Side-chain swaps in a nanobody against a bacterial toxin

The target is the toxin component of a bacterial toxin-antitoxin system, or possibly one domain of it.

Target sequence: MKYVDWDETKNKLLKRDRDVCFEDVMIAIDEGGALDLIPHPNQKKYPQQQIIVVNINGYAYLVPFVENNEAMFFKTIIPSRKATKKYLIQKS

Starting nanobody, numbered sequentially along the chain: QLQLVESGGGLVQAGGSLRLSCTASGSTGLAGWFRQGPGKEREFVAYIFRGAANGYYADSVKGRFTISRDNAKNTLYLQMNSLKSEDTAVYYCAALNHSYHRELVWGKGTRVTVSS

All structures and binding changes described here are computational predictions rather than experimental observations.

1. Swapping the binder's glycine 51 to aspartate gives a variant that ranks worse than the starting design, which remains the reference. Gly51 lies lightly against target Gly32, Ala34 and Leu35. Aspartate settles against Gly32, while the neighboring binder residue Ala52 loses its main-chain hydrogen bond with target Ala34. A side chain here may hold the loop away from a surface that glycine can approach closely.

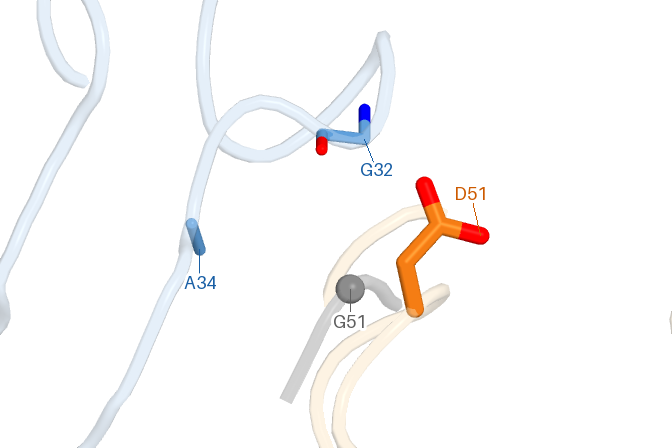
Binder glycine 51 to aspartate beside target Gly32 and Ala34, with the old residue in gray, the new one in orange and target residues in blue. The close-ups each come from a single predicted structure, whose polar contacts are dashed; only those that persist from model to model count as bonds in the text.

2. With arginine 102 changed to glutamate, the binder comes out far behind in the prediction. Arg102 forms salt bridges with target Asp5 and Glu8, rests against Val4 and Trp6, and shares a backbone hydrogen bond with Val4. The variant cannot be placed reliably, so its contacts are unknown. The likely cause is charge reversal, which would put a carboxylate beside two acidic side chains.

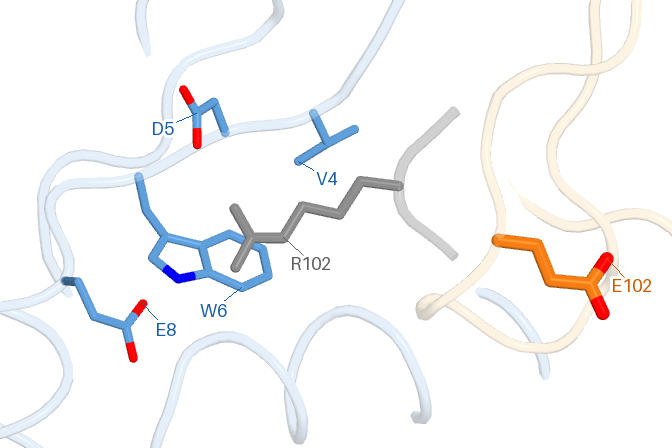
Binder arginine 102 to glutamate, overlaid on the earlier design's pose, with target Val4, Asp5, Trp6 and Glu8.

3. Changing binder glycine 51 to arginine ranks worse than the reference. Like aspartate, arginine leans on target Gly32, and the backbone hydrogen bond between binder Ala52 and target Ala34 disappears. Since opposite charges have the same effect, the position probably depends on glycine's small size or its unusual freedom of backbone conformation.

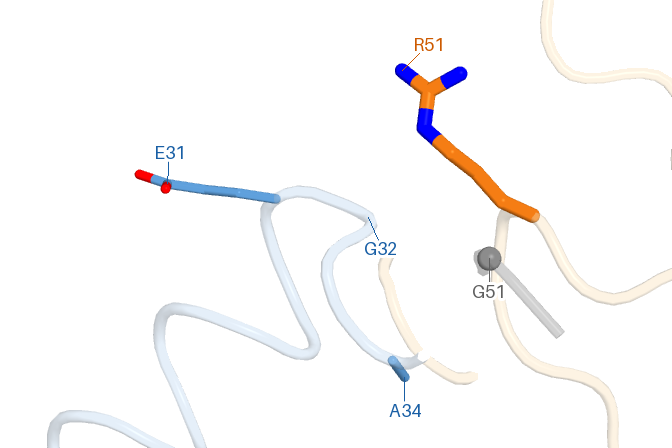
Binder glycine 51 to arginine, with target Glu31, Gly32 and Ala34.

4. The swap of binder glycine 29 to tyrosine comes out behind in the prediction. Glycine only grazes Ile29 and Asp30 on a target helix, whereas the ring covers both and reaches Met26. New contacts form elsewhere, but binder Phe49 and Ala52 lose their hold on target Ala34, binder Leu104 leaves target Met1, and binder Arg102 nears the like charge of target Lys2. Accommodating the ring may cost more across the interface than it returns locally.

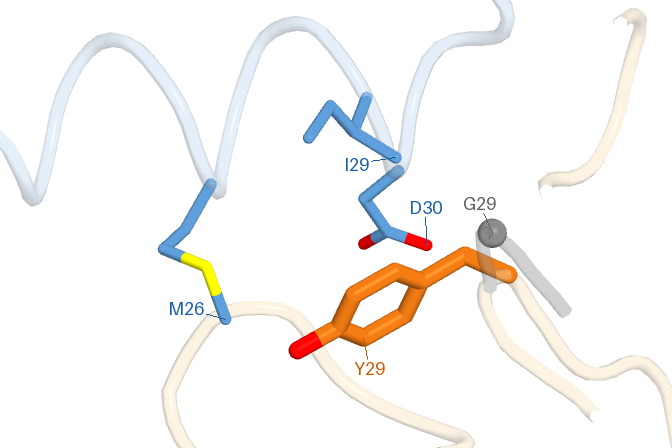
Binder glycine 29 to tyrosine, with target Met26, Ile29 and Asp30.

5. When binder leucine 104 goes to glutamine, the variant ranks far worse. Leu104 lies against Met1 and Lys2 at the target's amino terminus and pairs with the backbone of Lys2. The model finds no dependable arrangement for the glutamine variant. A plausible reading is that leucine's nonpolar surface shelters the backbone pairing, whereas an amide would be costly to withdraw from water.

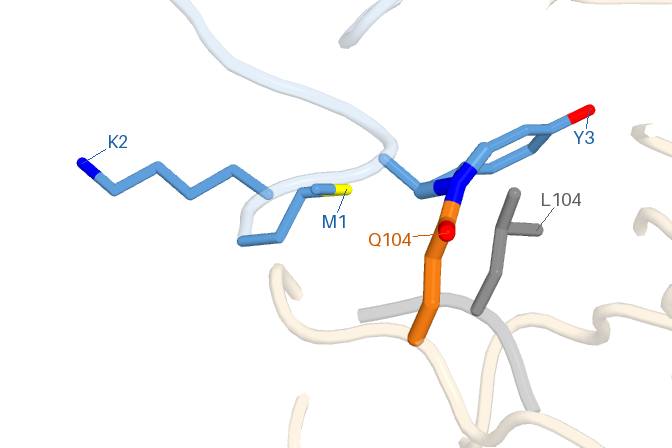
Binder leucine 104 to glutamine, with target Met1, Lys2 and Tyr3.

6. Changing binder tyrosine 56 to arginine puts the variant far ahead in the prediction, and it becomes the reference. Tyrosine rests on target Leu37 and Gln50. Arginine gives up Leu37 but stays against Gln50 and adds a hydrogen bond to it, suggesting that a long, flexible donor suits this polar spot. The gain comes despite loss of the backbone bond between binder Ala52 and target Ala34, so that bond alone is unlikely to explain the results at binder position 51.

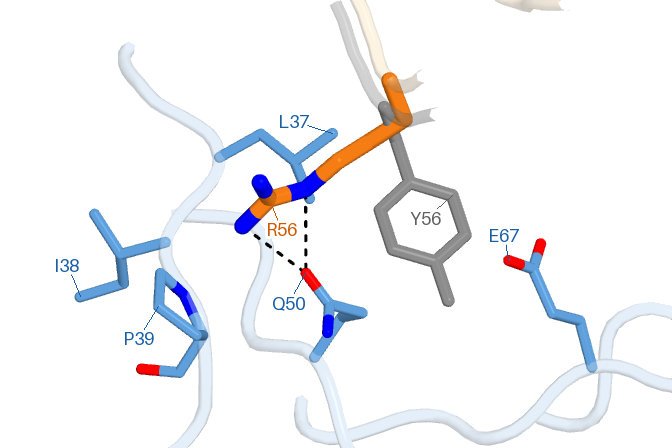
Binder tyrosine 56 to arginine, with target Leu37, Ile38, Pro39, Gln50 and Glu67.

7. A variant taking binder arginine 50 to phenylalanine ranks far worse than the new reference. Arg50 sits against target Gly32. The ring keeps that contact and adds target Glu31, and binder Ala52 recovers its backbone bond, so the contacts do not explain the decline. One possibility is that a positive charge is useful near the target's acidic Asp30 and Glu31, even without a direct salt bridge.

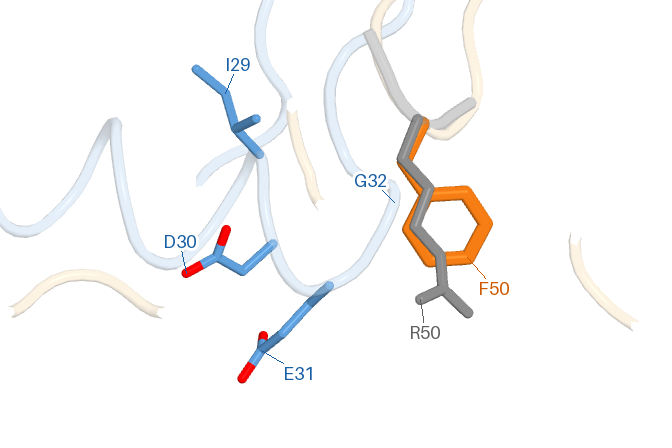
Binder arginine 50 to phenylalanine, with target Ile29, Asp30, Glu31 and Gly32.

8. Swapping glutamate 103 to glycine leaves the binder far behind in the prediction. Both residues merely brush target Lys2 and Tyr3, although the swap also costs binder Ser99 a backbone hydrogen bond to target Asp30. Because this position lies between binder Arg102 and Leu104, which both pair with the target's backbone, glycine may loosen a segment that needs to hold its shape.

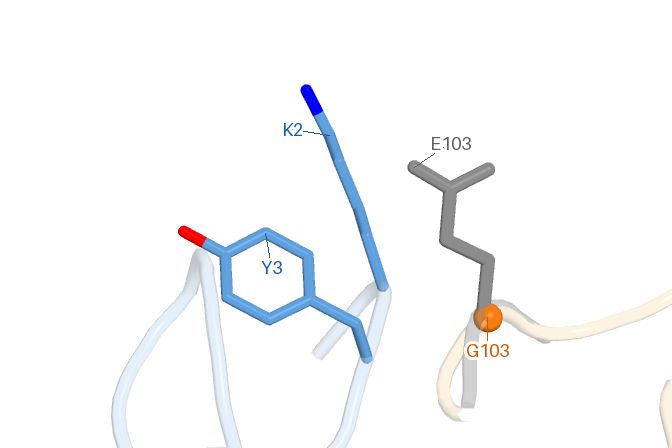
Binder glutamate 103 to glycine, with target Lys2 and Tyr3.

9. With binder asparagine 97 changed to alanine, the design ranks worse. Either side chain makes only glancing contact with target Asp30. The variant even gains hydrogen bonds, from binder Ala52 to target Ala34 and from binder Arg102 to target Val4, so the interface offers no clear explanation. Asparagine may help to organize its own loop.

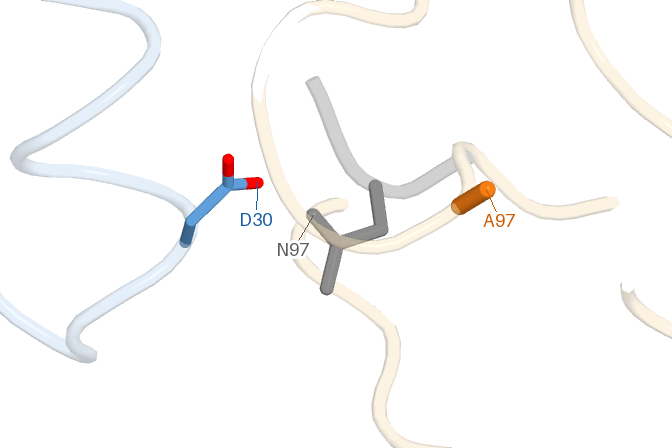
Binder asparagine 97 to alanine, with target Asp30.

10. The swap of binder alanine 52 to valine comes out ahead in the prediction and joins Arg56 in the reference. Alanine scarcely reaches target Ala34, while valine fits against both Ala34 and Asp36, where a target loop runs into a strand. Binder Tyr47 also gains contact with target Phe65. The two extra methyl groups appear to fill space that alanine leaves open, with little added flexibility.

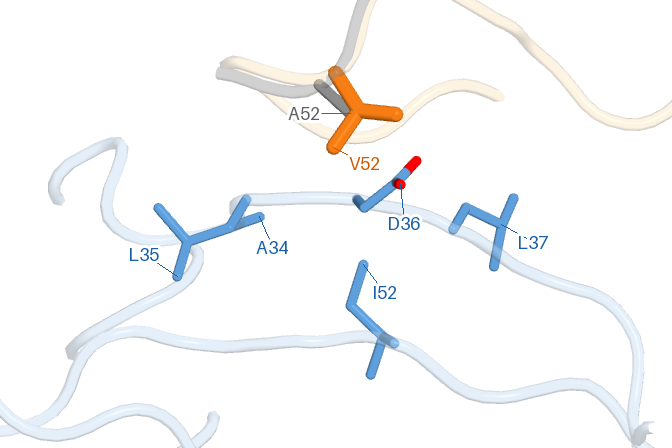
Binder alanine 52 to valine, with target Ala34, Leu35, Asp36, Leu37 and Ile52.

11. Changing binder serine 99 to methionine leaves the ranking about the same, and the swap is not kept. Serine lies against target Ile27 and makes a backbone hydrogen bond to Asp30. Methionine retains only a faint contact with Asp30, which suggests that serine's interactions with this helix contribute little on balance.

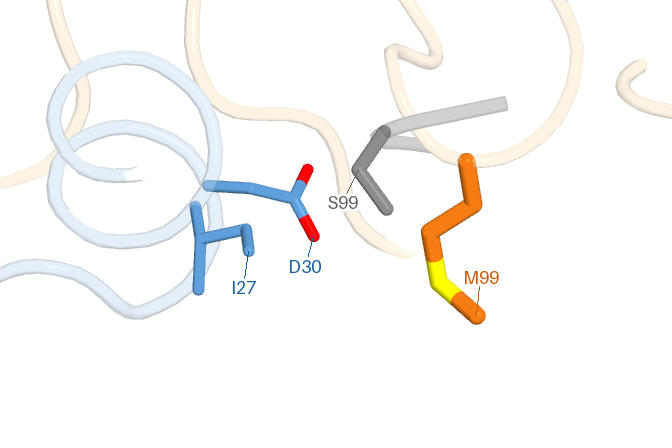
Binder serine 99 to methionine, with target Ile27 and Asp30.

12. Taking binder serine 99 to lysine comes out roughly level with the reference, which stays as it is. Lysine gives up the contacts with target Ile27 and Asp30 and finds no lasting partner. A nearby carboxylate does not guarantee a salt bridge, perhaps because both charges are already well served by water.

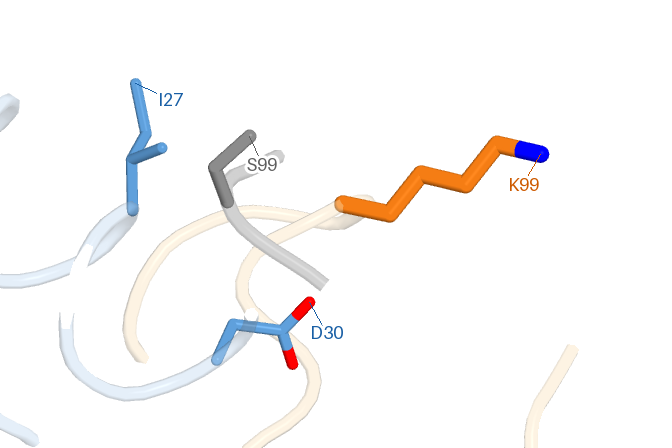
Binder serine 99 to lysine, with target Ile27 and Asp30.

13. The variant that changes binder tyrosine 47 to phenylalanine ranks about the same, so tyrosine stays. Both rings lie against target Phe65, Glu67 and Met72. Removing the hydroxyl eliminates a hydrogen bond to Glu67, and binder Phe49 slips off target Leu37, with no clear penalty. The ring therefore seems to supply most of what this position offers.

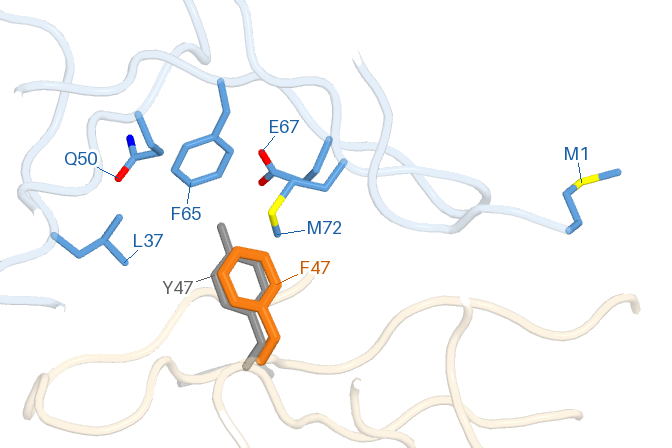
Binder tyrosine 47 to phenylalanine, with nearby target residues including Phe65, Glu67 and Met72.

14. Swapping binder serine 99 to histidine makes little difference in the prediction and is not carried forward. Histidine spreads over target Met26, Ile27 and Asp30 and forms a hydrogen bond with Asp30, in place of serine's backbone bond. The broader contact may only just repay the cost of stripping water from the polar groups involved.

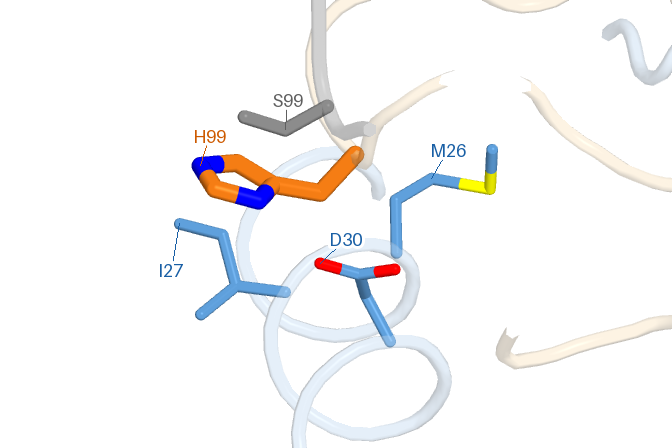
Binder serine 99 to histidine, with target Met26, Ile27 and Asp30.

15. When binder serine 99 goes to asparagine, the variant ranks alongside the reference, and serine is retained. Asparagine just skims target Ile27 and lacks the bond to Asp30. Four chemically different replacements have now fared alike, whether they add contacts or remove them, which points to a tolerant position.

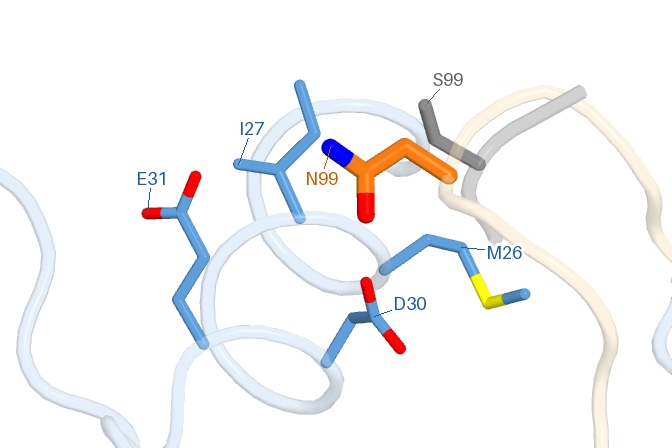
Binder serine 99 to asparagine, with target Met26, Ile27, Asp30 and Glu31.

16. Changing phenylalanine 49 to valine puts the binder behind in the prediction. Phe49 occupies a hydrophobic patch formed by the target's helix residue Ile29 and strand residues Leu37, Ile52, Phe65 and Met72. Valine makes only marginal contact with target Ile29 and Ala34, and binder Ser99 loses its bond to target Asp30. Nonpolar character alone is apparently insufficient without the reach and breadth of the ring.

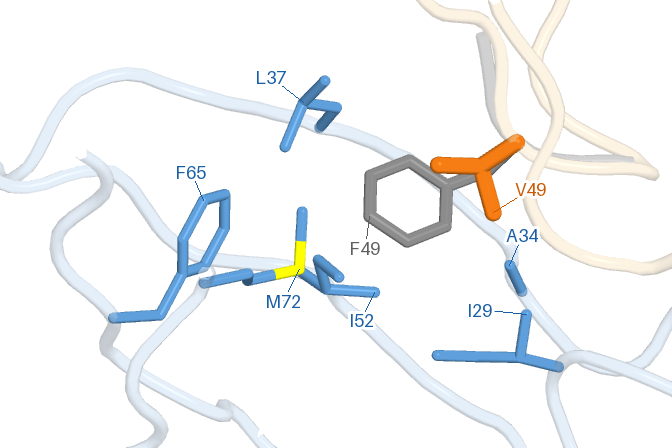
Binder phenylalanine 49 to valine, with target Ile29, Ala34, Leu37, Ile52, Phe65 and Met72.

17. The swap of binder glycine 29 to leucine comes out about even, and glycine remains. Leucine covers target Met26, Ile29 and Asp30, much as tyrosine does, but binder Arg50 loses contact with target Gly32 and binder Leu96 with target Val4. Both larger residues seem to trade local packing for losses elsewhere, with leucine breaking even.

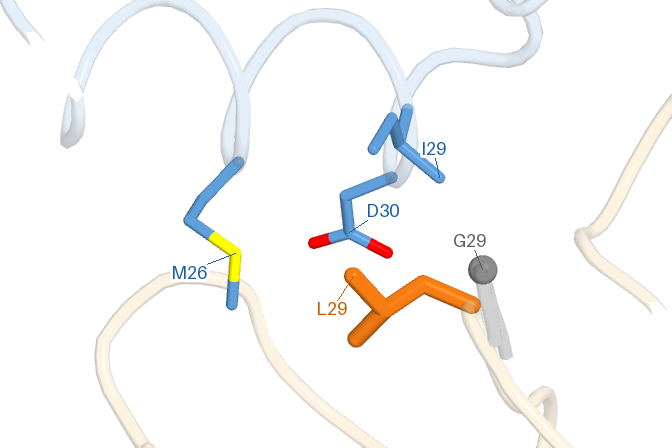
Binder glycine 29 to leucine, with target Met26, Ile29 and Asp30.

18. With binder histidine 101 changed to glycine, the variant ranks better and becomes the reference. Histidine hardly meets target Met26, and glycine has no persistent target contact. Elsewhere, binder Gly29 gains a backbone hydrogen bond to target Asp30 as binder Ser99 loses its own, binder Asn97 closes onto the same aspartate, and binder His98 meets target Met26. The benefit is probably indirect, with glycine letting the loop settle against the helix.

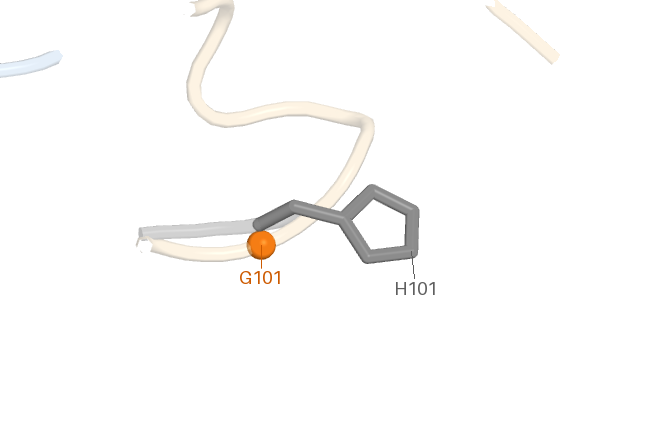
Binder histidine 101 to glycine, with no target residue near enough to be drawn.

The best design of the series carries three swaps: alanine 52 to valine, tyrosine 56 to arginine and histidine 101 to glycine. It comes out far ahead of the starting nanobody in the prediction, and its interface is modeled with confidence.

Final sequence: QLQLVESGGGLVQAGGSLRLSCTASGSTGLAGWFRQGPGKEREFVAYIFRGVANGRYADSVKGRFTISRDNAKNTLYLQMNSLKSEDTAVYYCAALNHSYGRELVWGKGTRVTVSS

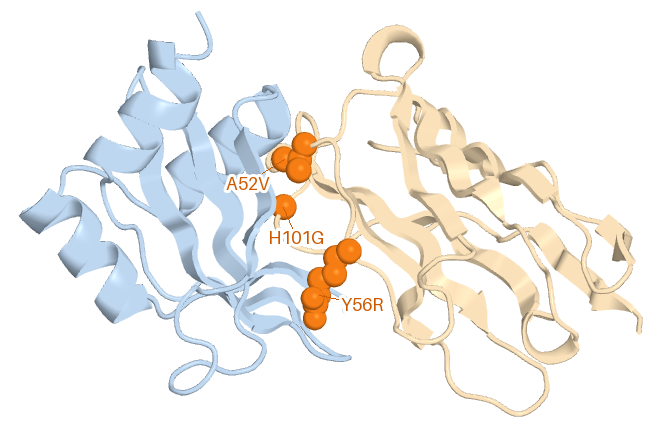
The whole final complex, with the target in pale blue, the binder in pale orange and the side chains that differ from the start as orange spheres.

Against this target, the predictions favor aromatic packing supported by well-placed positive charges. Binder position 49 calls for a large hydrophobic side chain such as phenylalanine, spanning target Ile29, Leu37, Ile52, Phe65 and Met72. Beside it, binder position 47 does equally well with tyrosine or phenylalanine, and a valine at 52 extends the packing to target Ala34 and Asp36. Arginine is preferred at binder position 56, where in the final model it rests on target Gln50 and forms a salt bridge with Glu67. It is also preferred to phenylalanine at binder position 50, near the acidic end of the target helix.

Along the target's amino-terminal segment, the predictions favor backbone pairing through binder Arg102 and Leu104, with the cation facing target Asp5 and Glu8 and the leucine supplying nonpolar contact. They also favor several binder residues that may act through loop shape: glycine at 51 and 101, asparagine at 97 and glutamate at 103. Binder position 99 accepts varied side chains, and extra bulk at 29 brings no predicted gain. The binder swaps to avoid are an acid at 102, a polar amide at 104, glycine at 103, phenylalanine at 50, a small side chain at 49, a charged one at 51, alanine at 97 and tyrosine at 29.